# Tuning an antibody Fv against a ferredoxin domain

The target was a (2Fe-2S) ferredoxin domain-containing protein from Bacillales.

Target sequence: MDLEGRSDHFLMCHGKSCTRKGAEAVTNVIRETLAERDPAKTVHTTKTWCNGQCKHGPIVILYPKGTWYRSLTPILAKQLVLATLQQQPFFNHRFYRYTKGRFQKENDPKEG

Starting heavy (HC) and light (LC) variable domains, each numbered sequentially: VH: EVQLVESGGGLVKPGGSLKLSCAASGFDIDDYHMSWVRQTPEKRLEWVAMIRAGSDKKYYPDSVKGRFTISRDNAKNTLYLQMSSLRSEDTAMYYCARVGDLFGFDYWGQGTLVTVSA VL: DIQMTQSPASQSASLGESVTITCLASQTDLDFVAWYQQKPGKSPQLLIYALSTLEDGVPSRFSGSGSGTKFSFKISSLQAEDFVSYYCQQFLNGLSTFGGGTKLEIK

Predicted starting complex, target first:
């Protein structure tokens, strides 16, 4: 696989706790949506082991931006893919971002 | 609390220039795509500019391309719209809007009126 | 530019009824269609984005749907405050277009 054609990379946690909380369903939606909407294959995906945040699982990390998403559902996962393909920040369930040379925690959970 | 406050509207002659400002509070303007939308006297909504979060990438419809420039000053947390070569059809209420998830414009200012008249 | 043809331009209805407003796009496969409410003298307010996702705090009587070129917005059990104007919007590849608007009037 040649990374030069990729703009984004989803790292999808499949640690024990994330798997119990539904990581497989989240991964399936991400990959199915990319298969349908990303024919140029600009987005790569990788299942990973535990990342230390699995109590907030399912966790997905958007690399190289360094954005972490918590408590994803299949619906939120599809929305995350669609936003990523349009180069739009996705804010729903974002709990860490990387900016100004460091990770910053979001100030609060999304409360509508 | 998220707030957007536009200013700088007024009366201007055709061919003239005007710079609108939008002061943002309650969020960092660099974190969101930001947009200008205008509402004509006929109540039509027209998107006129967008600037991408975290970059200077900018987008315009053909109707204003080359005449309008969107920009921001992150230190002042302020969005701008520089308008030049103004025409009577540019008369409208100009709104500043924040672009939320999946291109939903989730917060709007109260608008600033621009009137282009001889 | 993608055209969004919104209909009807105006609609009369009674309290408690349901209404449907439609936007027809000049192109298919739009994922980012939003619906806005605008009260007289106020700026637009987001109700629905991404075809059918309800913005936080918006009552469940509002709903959106669509596929292909046809996008629908429905208000069930109309309340007095719902008799205002509504607009659809699409986004694709950094560019956006609004529909012409619908004014909803109490019968």
């Amino acid at each position: 696989m040649d990374l030069e054609g990729r703009s984004d990379h989803f790292l999808m946690c499949h640690g024990k706790s994330c798997t119990r909380k539904g990581a497989e369903a989240v991964t399936n939606v991400i990959r199915e949506t990319l298969a349908e909407r990303d024919p140029a294959k600009t987005v790569h995906t990788t299942k990973t082991w535990c990342n230390g945040q699995c109590k907030h699982g399912p966790i997905v990390i958007l690399y190289p931006k360094g954005t972490w998403y918590r408590s994803l559902t299949p619906i939120l996962a599809k929305q995350l893919v669609l936003a990523t393909l349009q180069q739009q920040p996705f804010f729903n369930h974002r709990f860490y971002r990387y900016t100004k040379g460091r990770f910053q925690k979001e100030n609060d959970p999304k409360e509508g | 609390e998220v707030q957007l406050v536009e200013s700088g509207g007024g009366l201007v002659k055709p061919g003239g220039s005007l710079k609108l400002s939008c002061a943002a509070s309650g969020f960092d303007i660099d974190d969101y795509h930001m947009s200008w939308v205008r509402q004509t006297p006929e109540k039509r909504l027209e998107w006129v500019a967008m600037i991408r979060a975290g970059s200077d990438k900018k987008y315009y419809p053909d109707s204003v391309k080359g005449r309008f420039t969107i920009s921001r000053d992150n230190a002042k947390n302020t969005l701008y719209l520089q308008m030049s070569s103004l025409r009577s059809e540019d008369t409208a209420m100009y709104y500043c809007a924040r672009v939320g998830d999946l291109f939903g414009f989730d917060y709007w200012g109260q608008g600033t009126l621009v009137t282009v008249s001889a | 530019d993608i055209q969004m043809t919104q209909s009807p331009a105006s609609q009369s209805a009674s309290l408690g009824e349901s209404v449907t407003i439609t936007c027809l796009a000049s192109q298919t496969d739009l994922d980012f269609v939003a619906w806005y409410q605008q009260k007289p003298g106020k700026s637009p307010q987001l109700l629905i984005y991404a075809l059918s996702t309800l913005e936080d705090g918006v009552p469940s009587r509002f709903s959106g749907s669509g596929s292909g070129t046809k996008f629908s917005f429905k208000i069930s059990s109309l309340q007095a405050e719902d008799f205002v104007s509504y607009y659809c919007q699409q986004f694709l590849n950094g560019l956006s277009t609004f529909g012409g608007g619908t004014k909803l009037e109490i019968k």

Every structure and binding outcome here is a computed prediction, not a measurement.

## Trial 1: HC Y32->H

HC Y32, in CDR-H1, packed against target F91. For the swap to histidine, the model expected binding to fall sharply. No reliable pose emerged, but the smaller, more polar ring may have covered the target's phenylalanine less well.

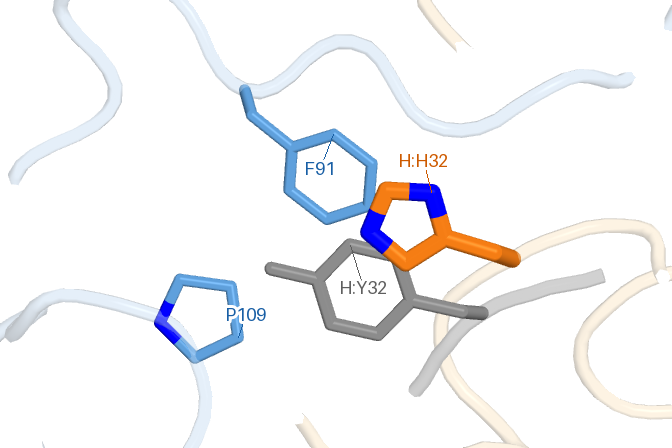
HC Y32->H beside target F91 and P109, with the old side chain gray, the new one orange and target residues blue. Here and below, any dashes link polar atoms that lie close in one sampled model; the discussion ignores those that don't recur across predictions.

## Trial 2: HC G100->R

HC G100, in CDR-H3, hydrogen-bonded through its backbone to target Q88. When arginine was introduced, the predicted complex was far weaker, with no dependable placement. Glycine permits backbone angles that other residues disfavor, and the loop may have needed that freedom.

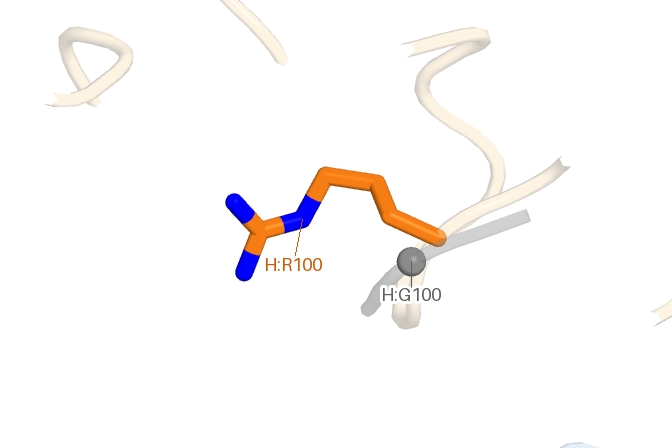
HC G100->R, with no target residue close enough to draw.

## Trial 3: HC R52->K

HC R52, in CDR-H2, packed against target Q87 and hydrogen-bonded to it. Relative to the working design, the lysine variant was predicted to bind better, and the swap was kept.

HC K52 retained the hydrogen bond without the packing, while HC F103 lost its backbone bond to target Q88. These losses do not explain the gain, though a slimmer donor may have fitted more easily.

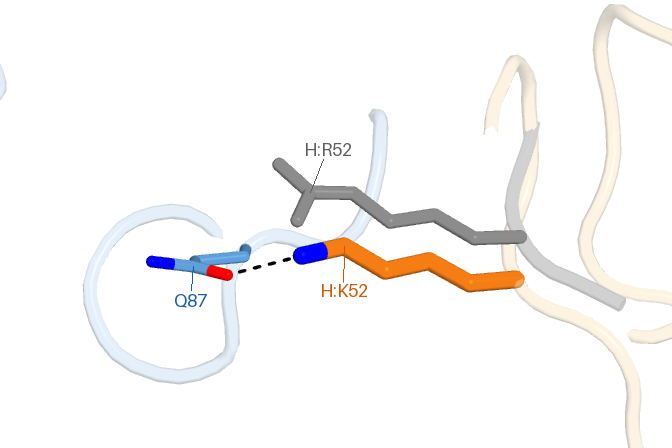
HC R52->K beside target Q87.

## Trial 4: LC F32->L and LC T53->F

LC F32, in CDR-L1, rested on target L82 and Q86, and LC T53, in CDR-L2, hydrogen-bonded to target Q79. For this pair, the model expected a steep drop in binding and found no convincing pose. One swap removed an aromatic face and the other a hydroxyl, so either could have been responsible.

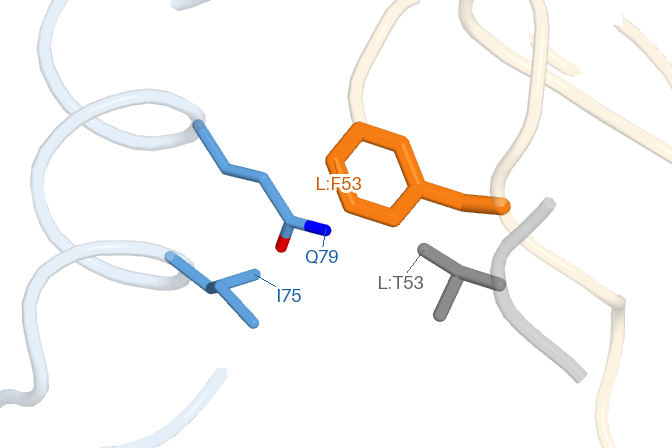
LC T53->F beside target I75 and Q79.

## Trial 5: LC N93->A

LC N93, in CDR-L3, only grazed target Q86. With alanine introduced, the modelled complex was about as tight as before, and the swap was not kept. Alanine brushed the same residue, suggesting that the asparagine's amide had contributed little.

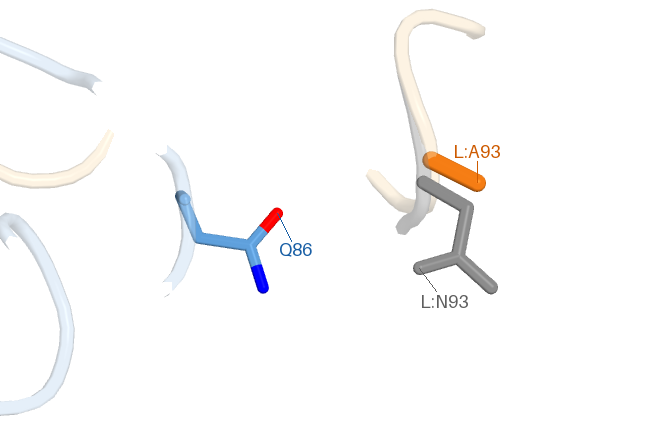
LC N93->A beside target Q86.

## Trial 6: HC L102->T

HC L102, in CDR-H3, packed on target Q79 and A83, while its backbone bonded to target Q88. Compared with the working design, the threonine variant was predicted to bind far worse. It had no trustworthy pose. Shorter, polar and branched near the backbone, threonine probably could not match leucine's nonpolar reach toward the target helix.

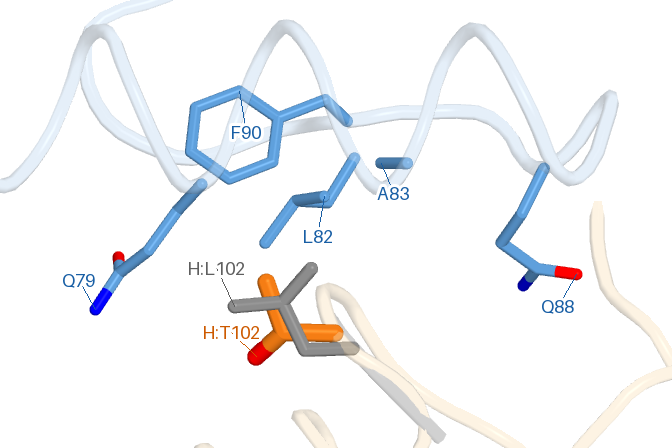
HC L102->T among target Q79, L82, A83, Q88 and F90.

## Trial 7: HC Y32->W and HC D101->G

HC Y32 lay against target F91. HC D101, in CDR-H3, packed on target F90 and F91 and hydrogen-bonded to the backbone of target F91 and N92. For these swaps together, the model expected much weaker binding.

The complex could not be placed with confidence. Glycine removed a carboxylate well suited to accepting bonds from backbone amides, and tryptophan added bulk nearby, but their effects could not be separated.

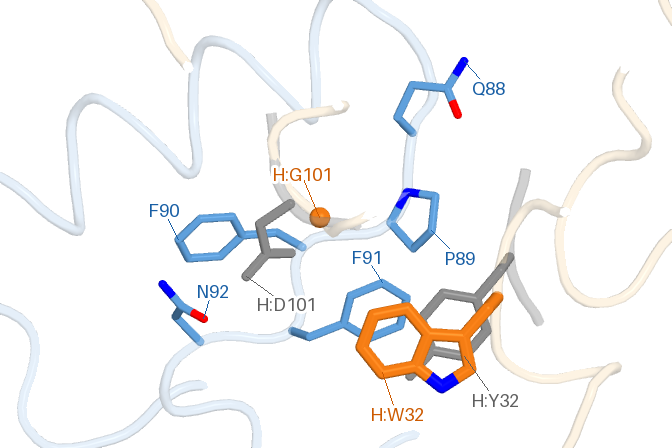
HC D101->G and HC Y32->W beside target Q88 through N92.

## Trial 8: LC G94->H and LC S96->F

Neither LC G94 nor LC S96, both in CDR-L3, touched the target consistently. When histidine and phenylalanine were introduced, the predicted complex was tighter, and both swaps entered the working design.

The new residues also made no lasting target contact, and HC K52 lost its bond to target Q87, so the contacts leave the gain unexplained. The rings may have steadied the loop or its packing against the HC, but neither was tested alone.

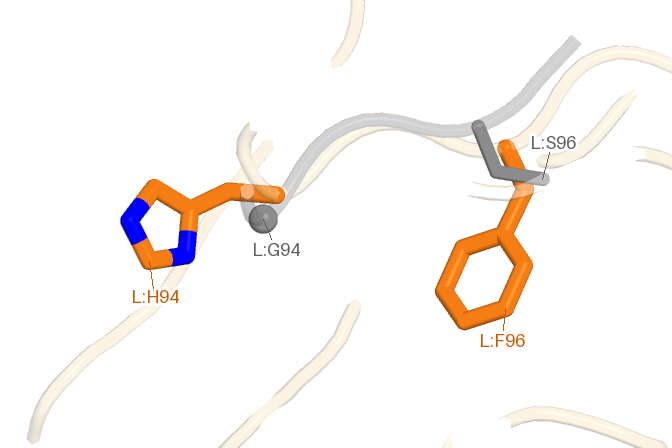
LC G94->H and LC S96->F, with no target residue close enough to draw.

## Trial 9: LC Y49->R

LC Y49, a framework residue, lightly touched target Q79 and N92. Relative to the working design, the arginine variant was expected to bind far worse, and it yielded no reliable pose. Such faint contacts hardly account for this, though the tyrosine may have supported the neighboring binding loops.

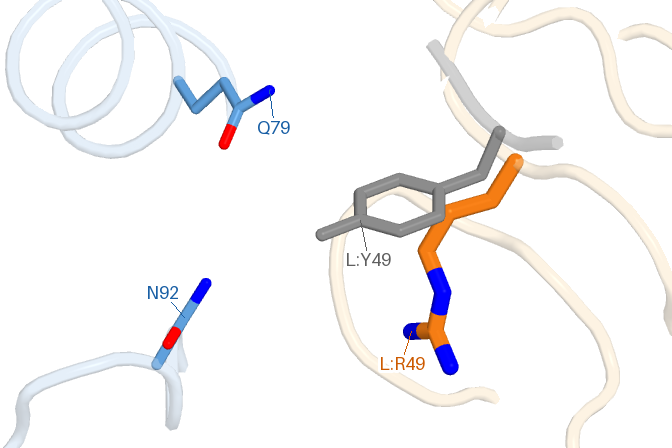
LC Y49->R beside target Q79 and N92.

## Trial 10: LC T53->Q

LC T53 hydrogen-bonded to target Q79. For the swap to glutamine, the model expected binding to fall. LC Q53 still bonded to the same partner, so the bond alone was evidently not enough. Compact threonine may have made it at a lower cost in flexibility or crowding.

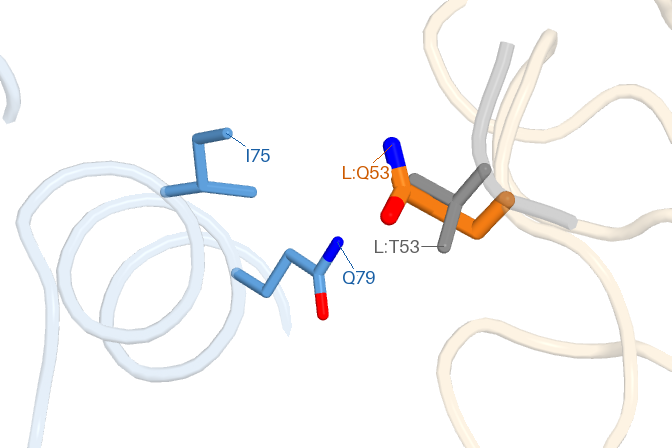
LC T53->Q beside target I75 and Q79.

## Trial 11: HC L102->T

This swap was tried again with the altered CDR-L3 in place, where HC L102 still touched target Q79 and A83 and bonded through its backbone to target Q88. With threonine introduced, the predicted complex was far weaker and again lacked a credible pose. The LC swaps apparently had not eased the need for leucine here.

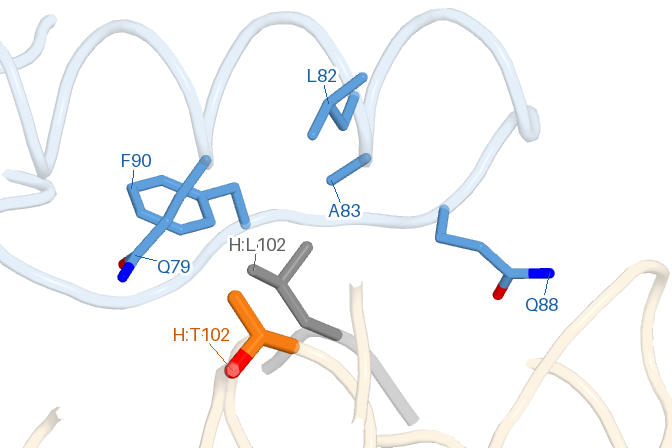
HC L102->T among target Q79, L82, A83, Q88 and F90.

## Trial 12: HC G26->A

HC G26, in CDR-H1, had no regular contact with the target. Against the working design, the alanine variant was predicted to bind about equally, and glycine stayed. Alanine made no steady contact either, so its methyl group probably had little to help or hinder.

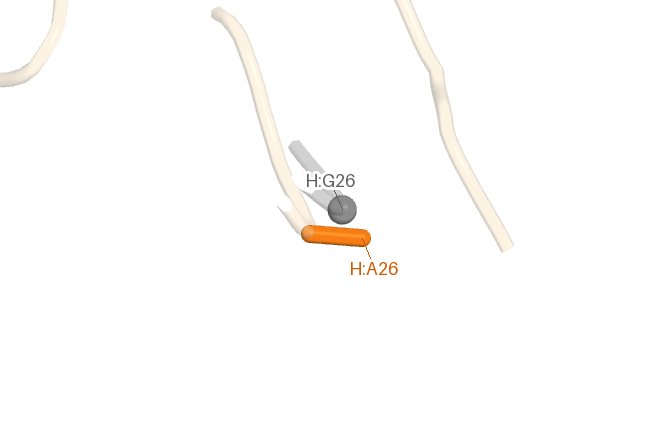
HC G26->A, with no target residue close enough to draw.

## Trial 13: HC F103->M and LC Y49->F

HC F103, in CDR-H3, packed on target Q86 and Q88, while LC Y49 skimmed target Q79 and N92. For this pair, the model expected binding to fall a long way.

HC M103 kept only target Q88, and LC F49 only a faint touch on target Q79. HC H33 traded packing on target Q88 for a hydrogen bond and packed on target P89, which HC A53 released. HC L102 gained target F90, but HC G100 lost its backbone bond to target Q88. Losing the flat ring or the hydroxyl may have shifted the fit around the target loop.

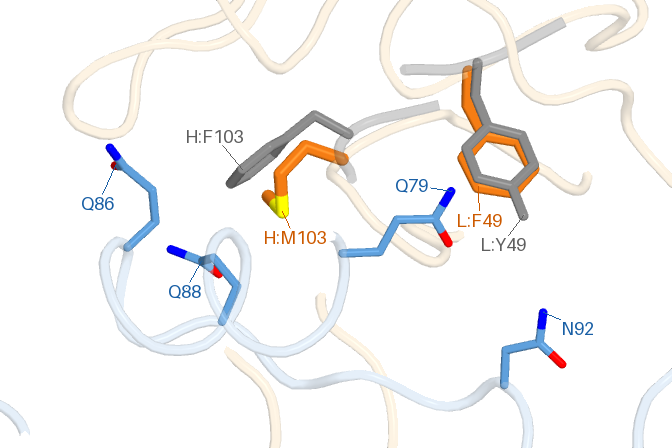
HC F103->M and LC Y49->F beside target Q79, Q86, Q88 and N92.

## Trial 14: HC D101->F and HC Y107->L

HC D101 packed and hydrogen-bonded along the target F90 to N92 stretch, whereas HC Y107, also in CDR-H3, made no steady target contact. When both were replaced, the modelled complex was much weaker, with no dependable pose. Phenylalanine cannot replace aspartate's hydrogen bonds, a plausible cause, although the leucine may also have disturbed the loop.

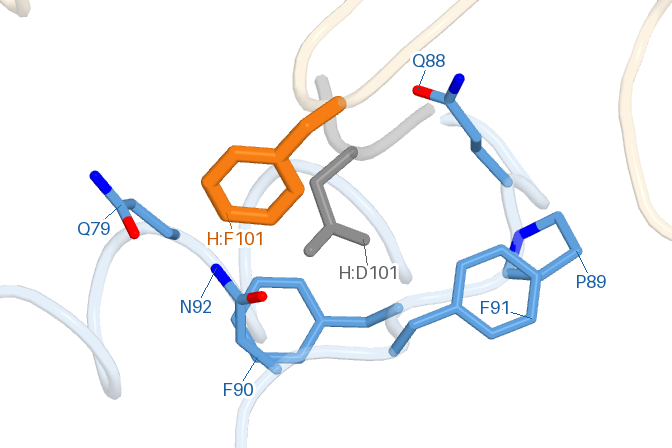
HC D101->F beside target Q79 and Q88 through N92.

## Trial 15: HC R98->L and HC D101->Y

HC R98, at the base of CDR-H3, just reached target P109, and HC D101 held the backbone of target F91 and N92. Relative to the working design, this variant was predicted to bind far worse. No convincing pose formed. Tyrosine's hydroxyl probably lay too far out to stand in for aspartate, and removing the arginine may have unsettled the loop as well.

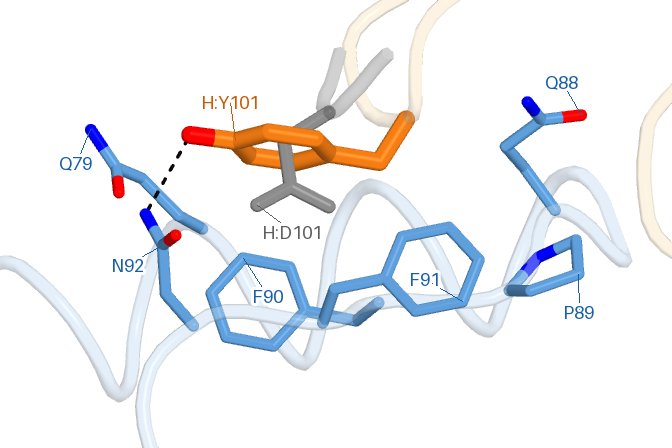
HC D101->Y beside target Q79 and Q88 through N92.

## Trial 16: LC F91->K

LC F91, in CDR-L3, made only glancing contact with target Q86. For the swap to lysine, the model expected binding to rise, and it was carried forward.

LC K91 hydrogen-bonded to target Q86, whose amide oxygen suits such a donor. HC K52 regained its bond to target Q87, LC D29 formed a salt bridge with target R37, and HC L102 exchanged packing on target A83 for F90. The gain likely reflected both the new bond and this wider adjustment.

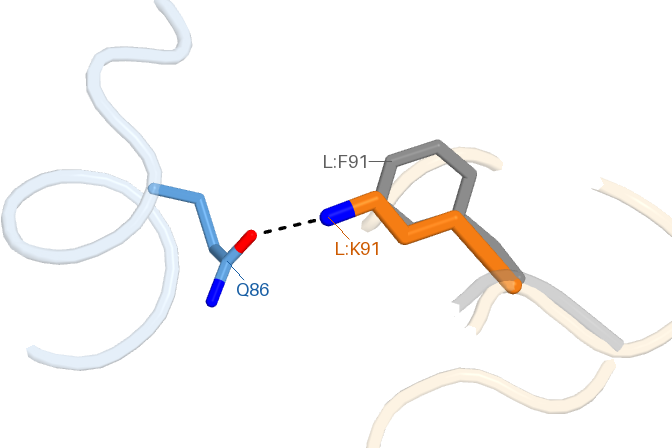
LC F91->K beside target Q86.

## Trial 17: HC D101->E

HC D101 still packed on target F90 and F91 and bonded to the backbone of target F91 and N92. When glutamate was introduced, the predicted complex was far weaker.

HC E101 kept those contacts and added packing and a further hydrogen bond with target N92. HC F103 recovered its backbone bond to target Q88, and HC L102 moved from target F90 back to A83. However, LC D29 and D31 lost their salt bridges to target R37. The extra methylene may have displaced the Fv, enriching local contacts at the expense of distant ones.

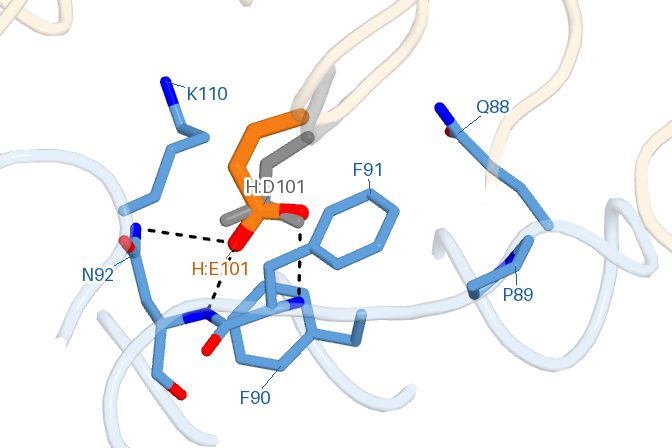
HC D101->E beside target Q88 through N92 and K110.

## The final design

The best design came from trial 16 and carried HC R52->K, LC F91->K, LC G94->H and LC S96->F. It was predicted to bind far better than the start, with a confidently modelled interface.

Final sequences: VH: EVQLVESGGGLVKPGGSLKLSCAASGFDIDDYHMSWVRQTPEKRLEWVAMIKAGSDKKYYPDSVKGRFTISRDNAKNTLYLQMSSLRSEDTAMYYCARVGDLFGFDYWGQGTLVTVSA VL: DIQMTQSPASQSASLGESVTITCLASQTDLDFVAWYQQKPGKSPQLLIYALSTLEDGVPSRFSGSGSGTKFSFKISSLQAEDFVSYYCQQKLNHLFTFGGGTKLEIK

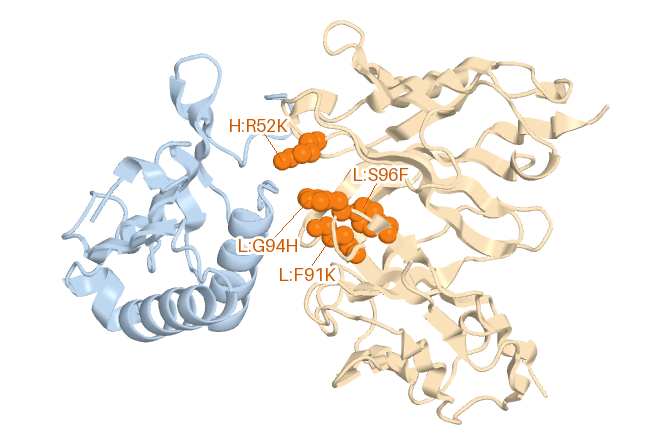
The whole final complex, with the target pale blue, the binder pale orange and side chains that differ from the start as orange spheres.

## What this target wants

The predictions favor a close fit of CDR-H3 to the target's Q87 to N92 loop and the preceding helix. That means glycine at HC 100 beside target Q88, a short carboxylate at HC 101 for the target backbone, and leucine at HC 102 against target Q79, L82 and F90. Aromatic packing came from HC Y32 on target F91, HC F103 on target Q86 and Q88, and LC F32 on target L82 and Q86, although the latter two were changed only in pairs.

For the target's glutamines, the models favor lysine at HC 52 for Q87, lysine at LC 91 for Q86, and compact threonine at LC 53 for Q79. Aspartates, never varied, met the target's basic residues: HC D31 paired with target R97, LC D29 with target R37, and LC D31 with target R37 and K78. LC H94 and F96 were favored together despite making no steady target contact.

The predictions argue against arginine at HC 100 or LC 49, histidine at HC 32, threonine at HC 102, and longer side chains at HC 101 or LC 53, even when these preserve the local hydrogen bonds.